The target was a putative Se/S carrier protein-like domain-containing protein from Eubacteriales.

Target sequence: MPYQETFDILSFRSRQHALHFAQILQDQGIPTQVMSTPKEVAVGCGLSLRFSPYMTGRILPLCRQYNTPVIGCYHVARMGANTIITRIPL

Starting nanobody, numbered sequentially along the chain: EVQLVESGGGLVQPGGSLTLSCAASGFTFSINVMAWYRQAPGKKRELVAGVDPDGDTFYMDSVKGRFTISRDNAKNSVYLQMNSLRAEDTAVYYCAAWGSTGSSGNYWGQGTLVTVSS

All structures and outcomes here were computed, so the rankings reflect predicted interfaces and not measured affinities.

The first step was Asn32→Tyr in the binder's CDR1, where the asparagine had no steady contact with the target. The variant was a far better predicted binder and became the reference, the design on which further swaps were made and judged.

Tyr32 had no steady contact either, but the pose shifted. Binder framework residue Tyr37 settled against target Leu19 and Gln23 and hydrogen-bonded to the Leu19 backbone, while binder Asp56 lost its salt bridge to target Arg15. The benefit was probably indirect, perhaps through an effect of the larger ring on the shape of CDR1.

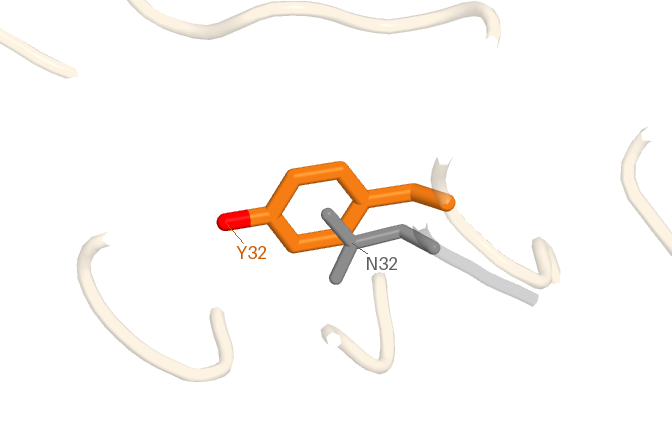
Asn32→Tyr, with the old side chain gray and the new one orange; target residues, blue in close-ups, are too distant to appear here. Here and below, any dashes link polar atoms that lie close in one sampled model; the discussion ignores those that don't recur across predictions.

Next came Phe58→Ser in CDR2, where the phenyl ring lay against Arg15, Gln16 and Leu19 on a target helix. The swap was predicted to be deleterious and was dropped. Serine only grazed those residues. Binder Asp56 regained its salt bridge, but binder Arg45 lost a hydrogen bond to target Gln23 and a salt bridge to target Asp27. A small polar side chain probably could not cover the surface that the ring had buried.

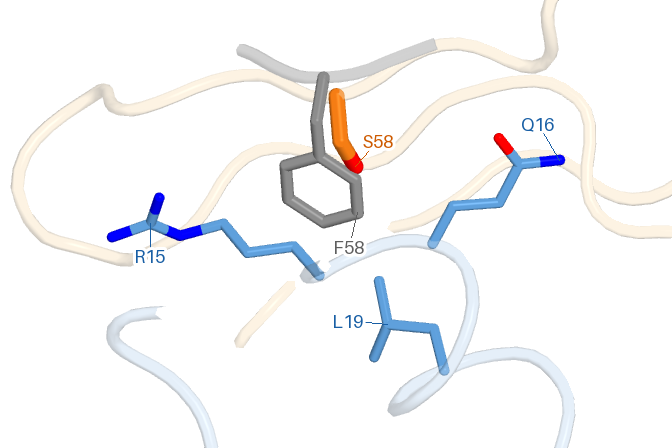
Phe58→Ser beside target Arg15, Gln16 and Leu19.

Phe58→Leu replaced the same ring, over target Arg15, Gln16 and Leu19, with a branched aliphatic group. This variant ranked far worse, so Phe58 stayed. The binder could no longer be placed reliably, suggesting that hydrophobicity alone was no substitute for a broad, flat ring. The contacts did not explain why leucine fared worse than serine.

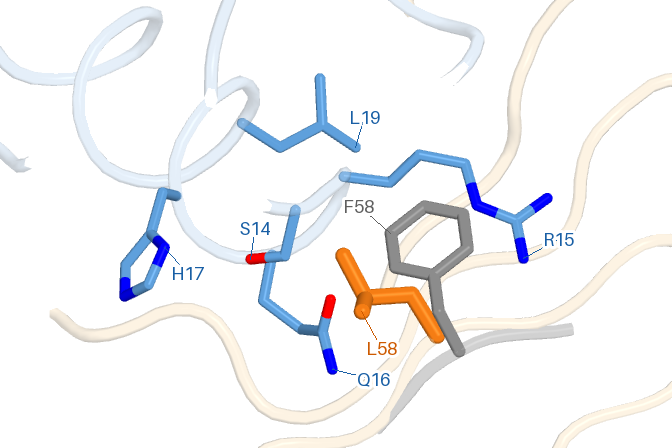
Phe58→Leu laid onto the reference pose, with target Ser14, Arg15, Gln16, His17 and Leu19.

Ala35→Val enlarged a CDR1 residue that made only glancing contact with target Leu19. The result was a far poorer predicted binder, and alanine was retained. No dependable binding arrangement emerged. Valine branches close to the backbone, and its extra methyl groups may have crowded either the interface or the nanobody's own fold.

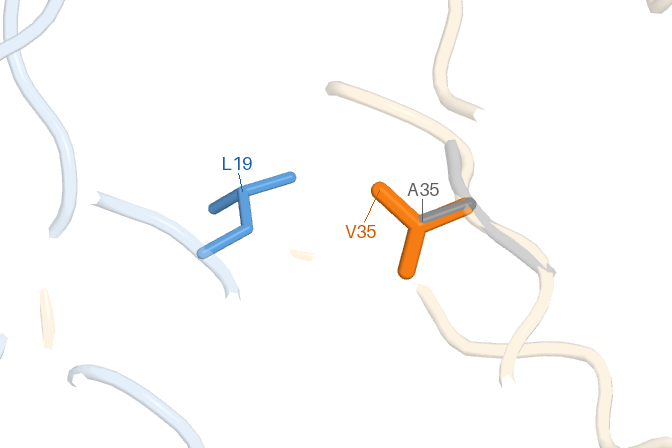
Ala35→Val laid onto the reference pose, near target Leu19.

In CDR2, Asp56→Trp put a large aromatic group in place of an acid that, in this reference, only brushed target Arg15. The swap was predicted to be neutral and was not adopted. The binder took a different pose, with Trp56 against target Glu5. The similar rank therefore described another arrangement, and said little about whether tryptophan suited the original site.

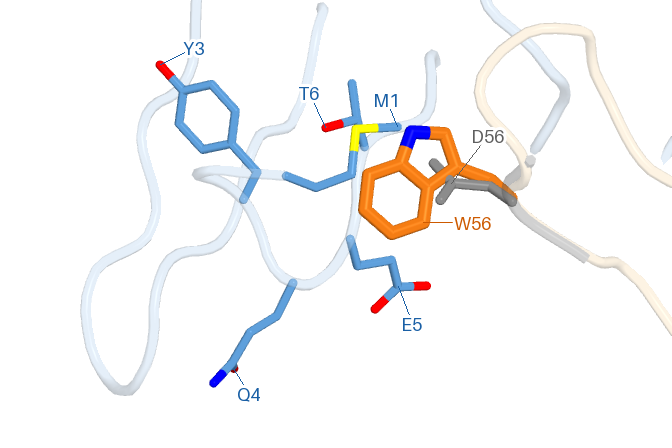
Asp56→Trp with the old binder laid onto the new pose, near target Tyr3, Gln4, Glu5 and Thr6.

Asn106→Pro changed a CDR3 residue whose side chain hydrogen-bonded to the backbone of Thr32, in a target loop. It ranked worse and was set aside. Proline rested against target Gln26, and binder Asp56 recovered its salt bridge, but binder Tyr37 lost its hold on target Leu19 and binder Arg45 lost a backbone hydrogen bond to target Gln23. Proline cannot donate a hydrogen bond, and its new packing apparently did not make up for the missing amide.

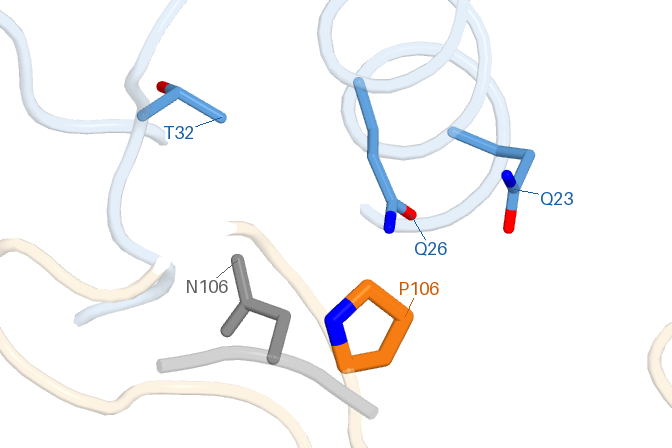
Asn106→Pro with target Gln23, Gln26 and Thr32.

Asp52→Glu added a methylene group to a CDR2 acid that formed a salt bridge with target Arg15. This was predicted to be beneficial, and Glu52 joined Tyr32 in the reference.

Glutamate kept the salt bridge and also reached Leu47 on a target strand. Binder Asp56 paired with target Arg15 again, and binder Thr101 came against target Arg50. The longer side chain probably let both acids engage the arginine while adding some nonpolar contact of its own.

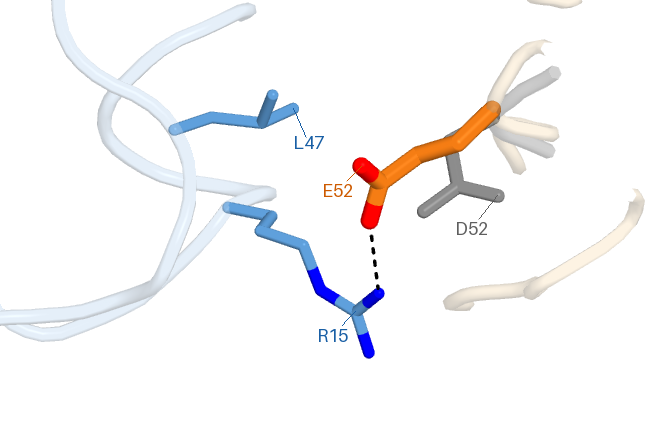
Asp52→Glu with target Arg15 and Leu47.

Glu52→Trp then exchanged that acid, with its contacts to target Arg15 and Leu47, for an indole ring. The variant ranked far worse, leaving Glu52 in place. It had no well-defined position on the target. Since both aspartate and glutamate had paired with the arginine, loss of the negative charge was a likely cause, though the added bulk could also have mattered.

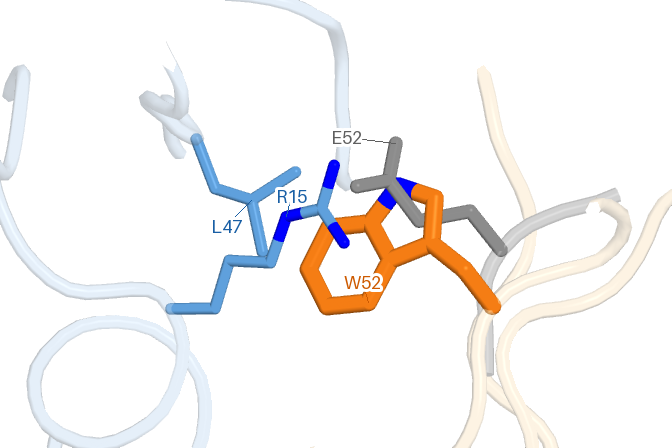
Glu52→Trp with target Arg15 and Leu47.

Asp56→His altered the other CDR2 acid, by now salt-bridged to target Arg15. It gave a poorer predicted binder and was discarded. The pose changed, leaving His56 in faint contact with target Thr6. Both replacements of Asp56 had thus moved the binder, suggesting that this acid helped to set its orientation. Tryptophan may have broken even because it found other packing, or because its reference lacked the salt bridge.

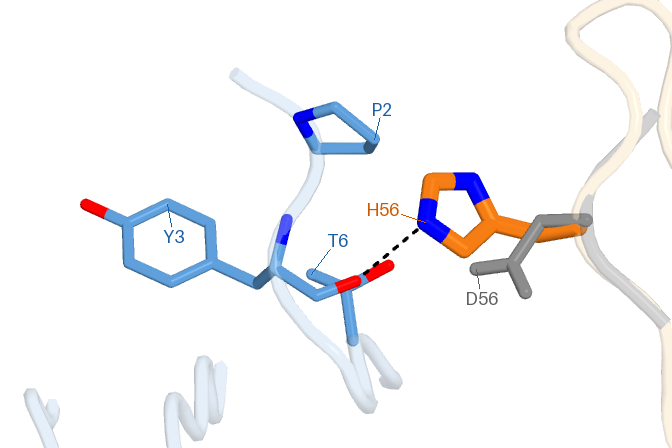
Asp56→His with the old binder laid onto the new pose, near target Pro2, Tyr3 and Thr6.

Val33→Ile lengthened a CDR1 side chain that sat against target Leu47. The prediction was deleterious, and valine stayed. Isoleucine touched both Val34 and Leu47 of the target, and binder Thr101 gained a hydrogen bond to target Gln33, but binder Glu52 lost its contact with target Leu47. The two binder side chains may have competed for room around that leucine, so that added contacts did not mean a better fit.

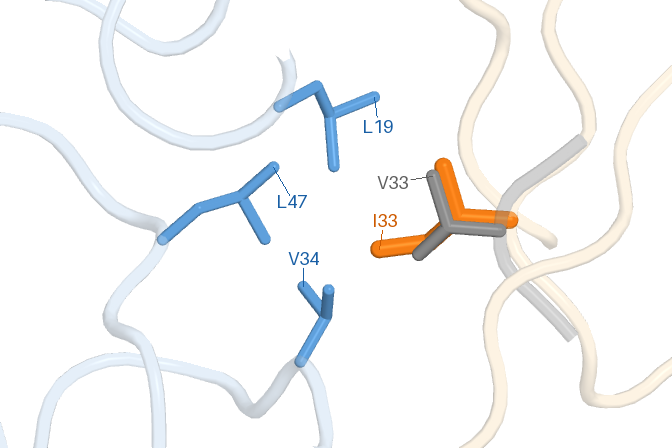
Val33→Ile among target Leu19, Val34 and Leu47.

Phe58→Asn put an amide where the ring now covered target Leu47 as well as Arg15, Gln16 and Leu19. This was a far poorer predicted binder and was not carried forward. The modelled complex was too uncertain for contacts to be assigned. With serine, leucine and asparagine all falling short, the patch appeared to favor the size and flat face of an aromatic side chain.

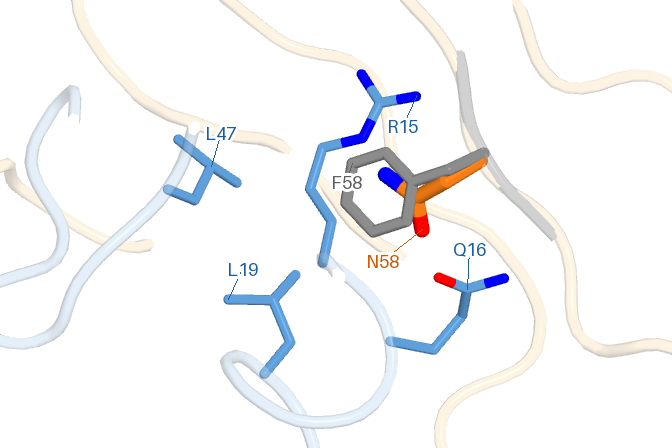
Phe58→Asn laid onto the reference pose, with target Arg15, Gln16, Leu19 and Leu47.

Gly102→Pro changed a CDR3 residue that only skimmed target Gln33. The variant ranked better and became the reference, now carrying Tyr32, Glu52 and Pro102.

The proline ring lay against Gln33 and Arg50 on the target's strands, and binder Met60 gained contact with target Gln16. In exchange, binder Ser100 lost a backbone hydrogen bond to target Gln33, and binder Thr101 let go of target Arg50. Replacing a flexible glycine may have steadied the loop while supplying a side chain to meet the target.

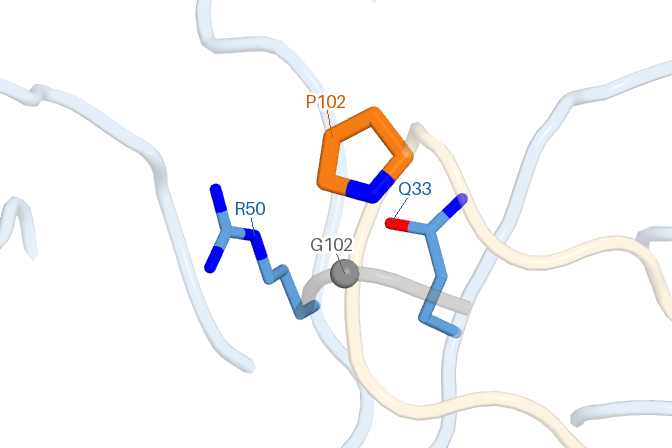
Gly102→Pro with the old binder laid onto the new pose, beside target Gln33 and Arg50.

Asn106→Gly removed the CDR3 side chain that bonded to the backbone of target Thr32. The swap was predicted to be deleterious, so asparagine remained. Gly106 made a backbone hydrogen bond to target Gln26, and binder Tyr37 and Ser100 gained contacts, but the packing by binder Pro102 and Met60 disappeared. Rigid proline and flexible glycine had both ranked worse here, pointing to the lost side-chain hydrogen bond as a likely common cause.

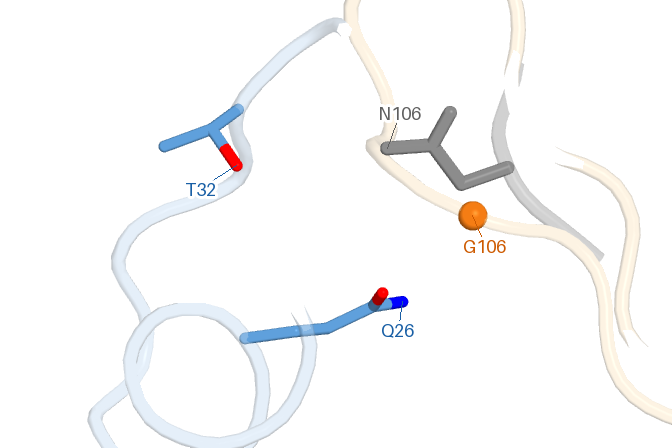
Asn106→Gly with target Gln26 and Thr32.

Tyr59→Phe took the hydroxyl off a CDR2 residue that hydrogen-bonded to target Gln16 through its backbone. The rank was essentially unchanged, and the reference kept tyrosine. Phe59 made the same bond, which probably explained the tolerance. In the binder framework, Tyr37 gained contact with target Leu19 and Leu47 with target His20, while Met60 drew away from target Gln16.

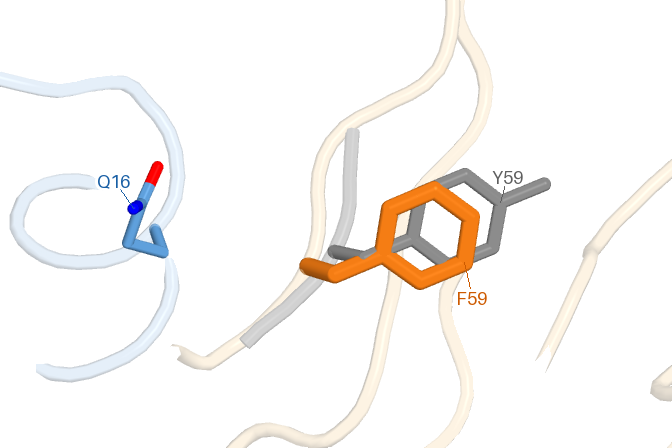
Tyr59→Phe beside target Gln16.

Pro102→Arg placed a long, positive side chain where proline rested against target Gln33 and Arg50. It was predicted to be neutral, and Pro102 was kept. Arginine hydrogen-bonded to the backbone of target Thr6 but brought its charge near target Arg50, so the new bond and the repulsion may have offset each other. Proline was evidently not the only workable replacement for the original glycine.

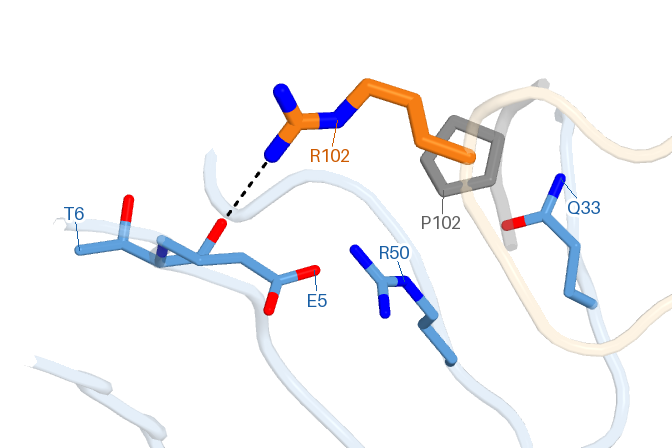
Pro102→Arg with target Glu5, Thr6, Gln33 and Arg50.

Thr57→Pro altered a CDR2 residue whose backbone hydrogen-bonded to target Arg15. The variant ranked about level with the reference and was not taken up. The bond persisted, and no contacts changed elsewhere. Proline retains the carbonyl that can accept a hydrogen bond from arginine, and the loop seemed able to accommodate its ring.

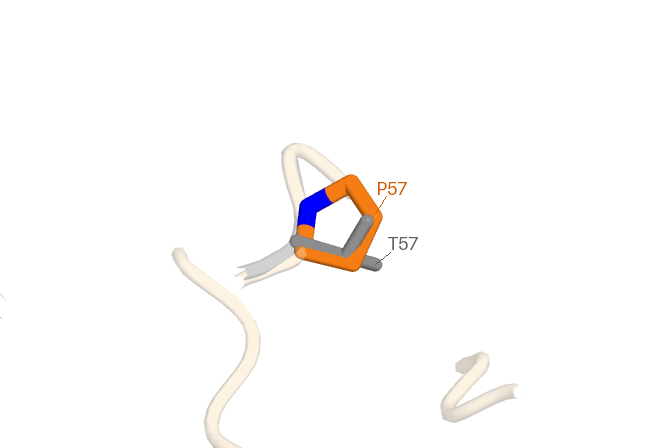
Thr57→Pro, with no target residue near enough to be drawn.

Ser100→Arg replaced a small CDR3 residue that nestled against target Met35. The result was a poorer predicted binder, and serine stayed. Arginine made only marginal contact with target Gln33, Val34, Ser36 and Arg50, while binder Pro102 lost target Gln33 and binder Met60 lost target Gln16. The side chain was probably too long to sit against the methionine, and the nearby positive charge may have added a penalty.

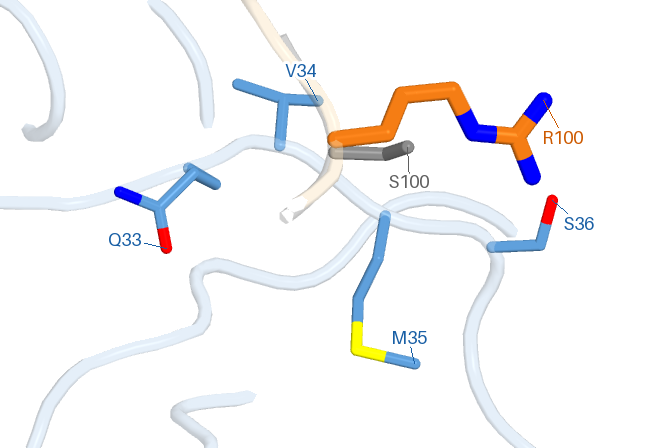
Ser100→Arg along target Gln33, Val34, Met35 and Ser36.

Trp98→Leu reduced a CDR3 side chain that spanned Leu19, Ala22, Gln23 and Gln26 on the target helix and Val34 on a target strand. The swap was predicted to be strongly deleterious and was rejected. No trustworthy placement of the binder remained. Leucine, although hydrophobic, probably lacked the reach and area to bridge helix and strand as the indole had.

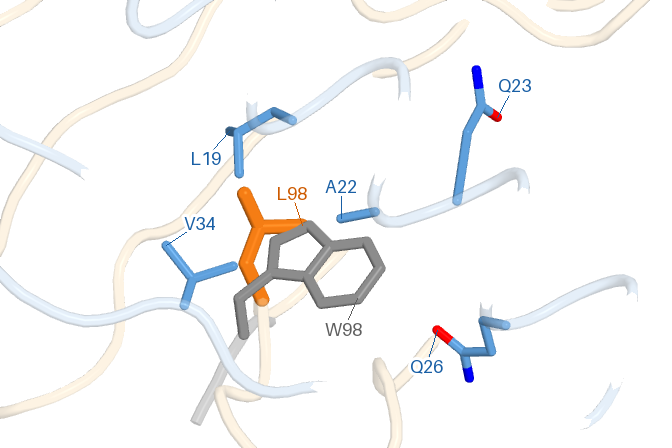
Trp98→Leu laid onto the reference pose, with target Leu19, Ala22, Gln23, Gln26 and Val34.

Ser100→Asn exchanged the serine against target Met35 for a slightly larger polar residue. This was predicted to be neutral, and the reference stood. Asparagine kept the methionine contact, although binder Met60 no longer met target Gln16. Taken with the arginine result, this suggested that a compact, uncharged residue suited the position.

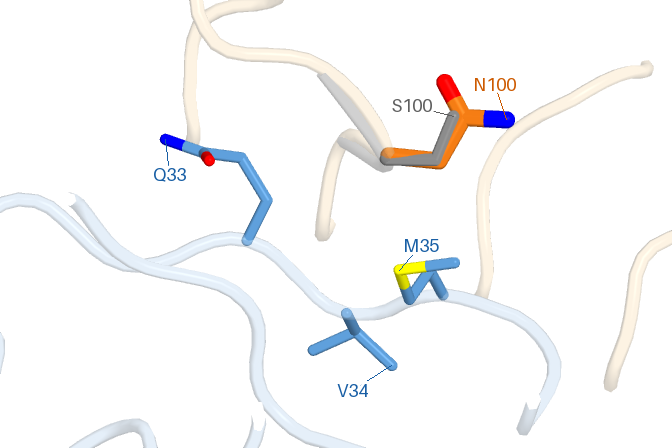
Ser100→Asn with target Gln33, Val34 and Met35.

The best design overall was Asn32→Tyr + Asp52→Glu + Gly102→Pro. It was a far better predicted binder than the starting nanobody, and its interface was modelled with confidence.

Final sequence: EVQLVESGGGLVQPGGSLTLSCAASGFTFSIYVMAWYRQAPGKKRELVAGVEPDGDTFYMDSVKGRFTISRDNAKNSVYLQMNSLRAEDTAVYYCAAWGSTPSSGNYWGQGTLVTVSS

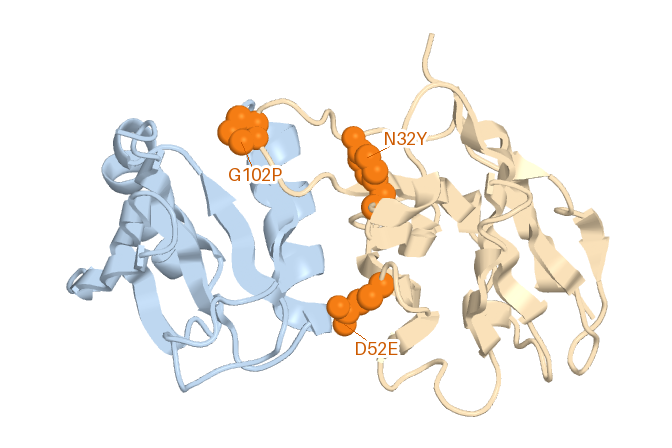
The final complex, with the target pale blue, the binder pale orange and the side chains of binder Tyr32, Glu52 and Pro102 as orange spheres.

Against this target, the predictions favored two aromatic anchors around target Leu19: binder Phe58 on the side toward target Arg15 and Leu47, and binder Trp98 bridging the helix to target Val34. They also favored acids facing target Arg15, with glutamate at binder position 52 and aspartate at 56. Binder framework residues Tyr37, Arg45 and Trp108 extended the interface along target Gln23, Gln26 and Asp27, although no swap tested them.

In CDR1, the preferred residues were tyrosine at 32, apparently acting indirectly, and the compact Val33 and Ala35. In CDR3, they were a small polar residue at 100, proline or arginine at 102, and asparagine at 106 to bond with the target backbone. Binder positions 57 and 59 made their bonds through the backbone, and each tolerated the swap tried there. The predictions argued against shrinking either aromatic anchor, removing the acids paired with target Arg15, giving up the amide at binder position 106, enlarging binder residues 33 or 35, or placing a long, positive side chain against target Met35.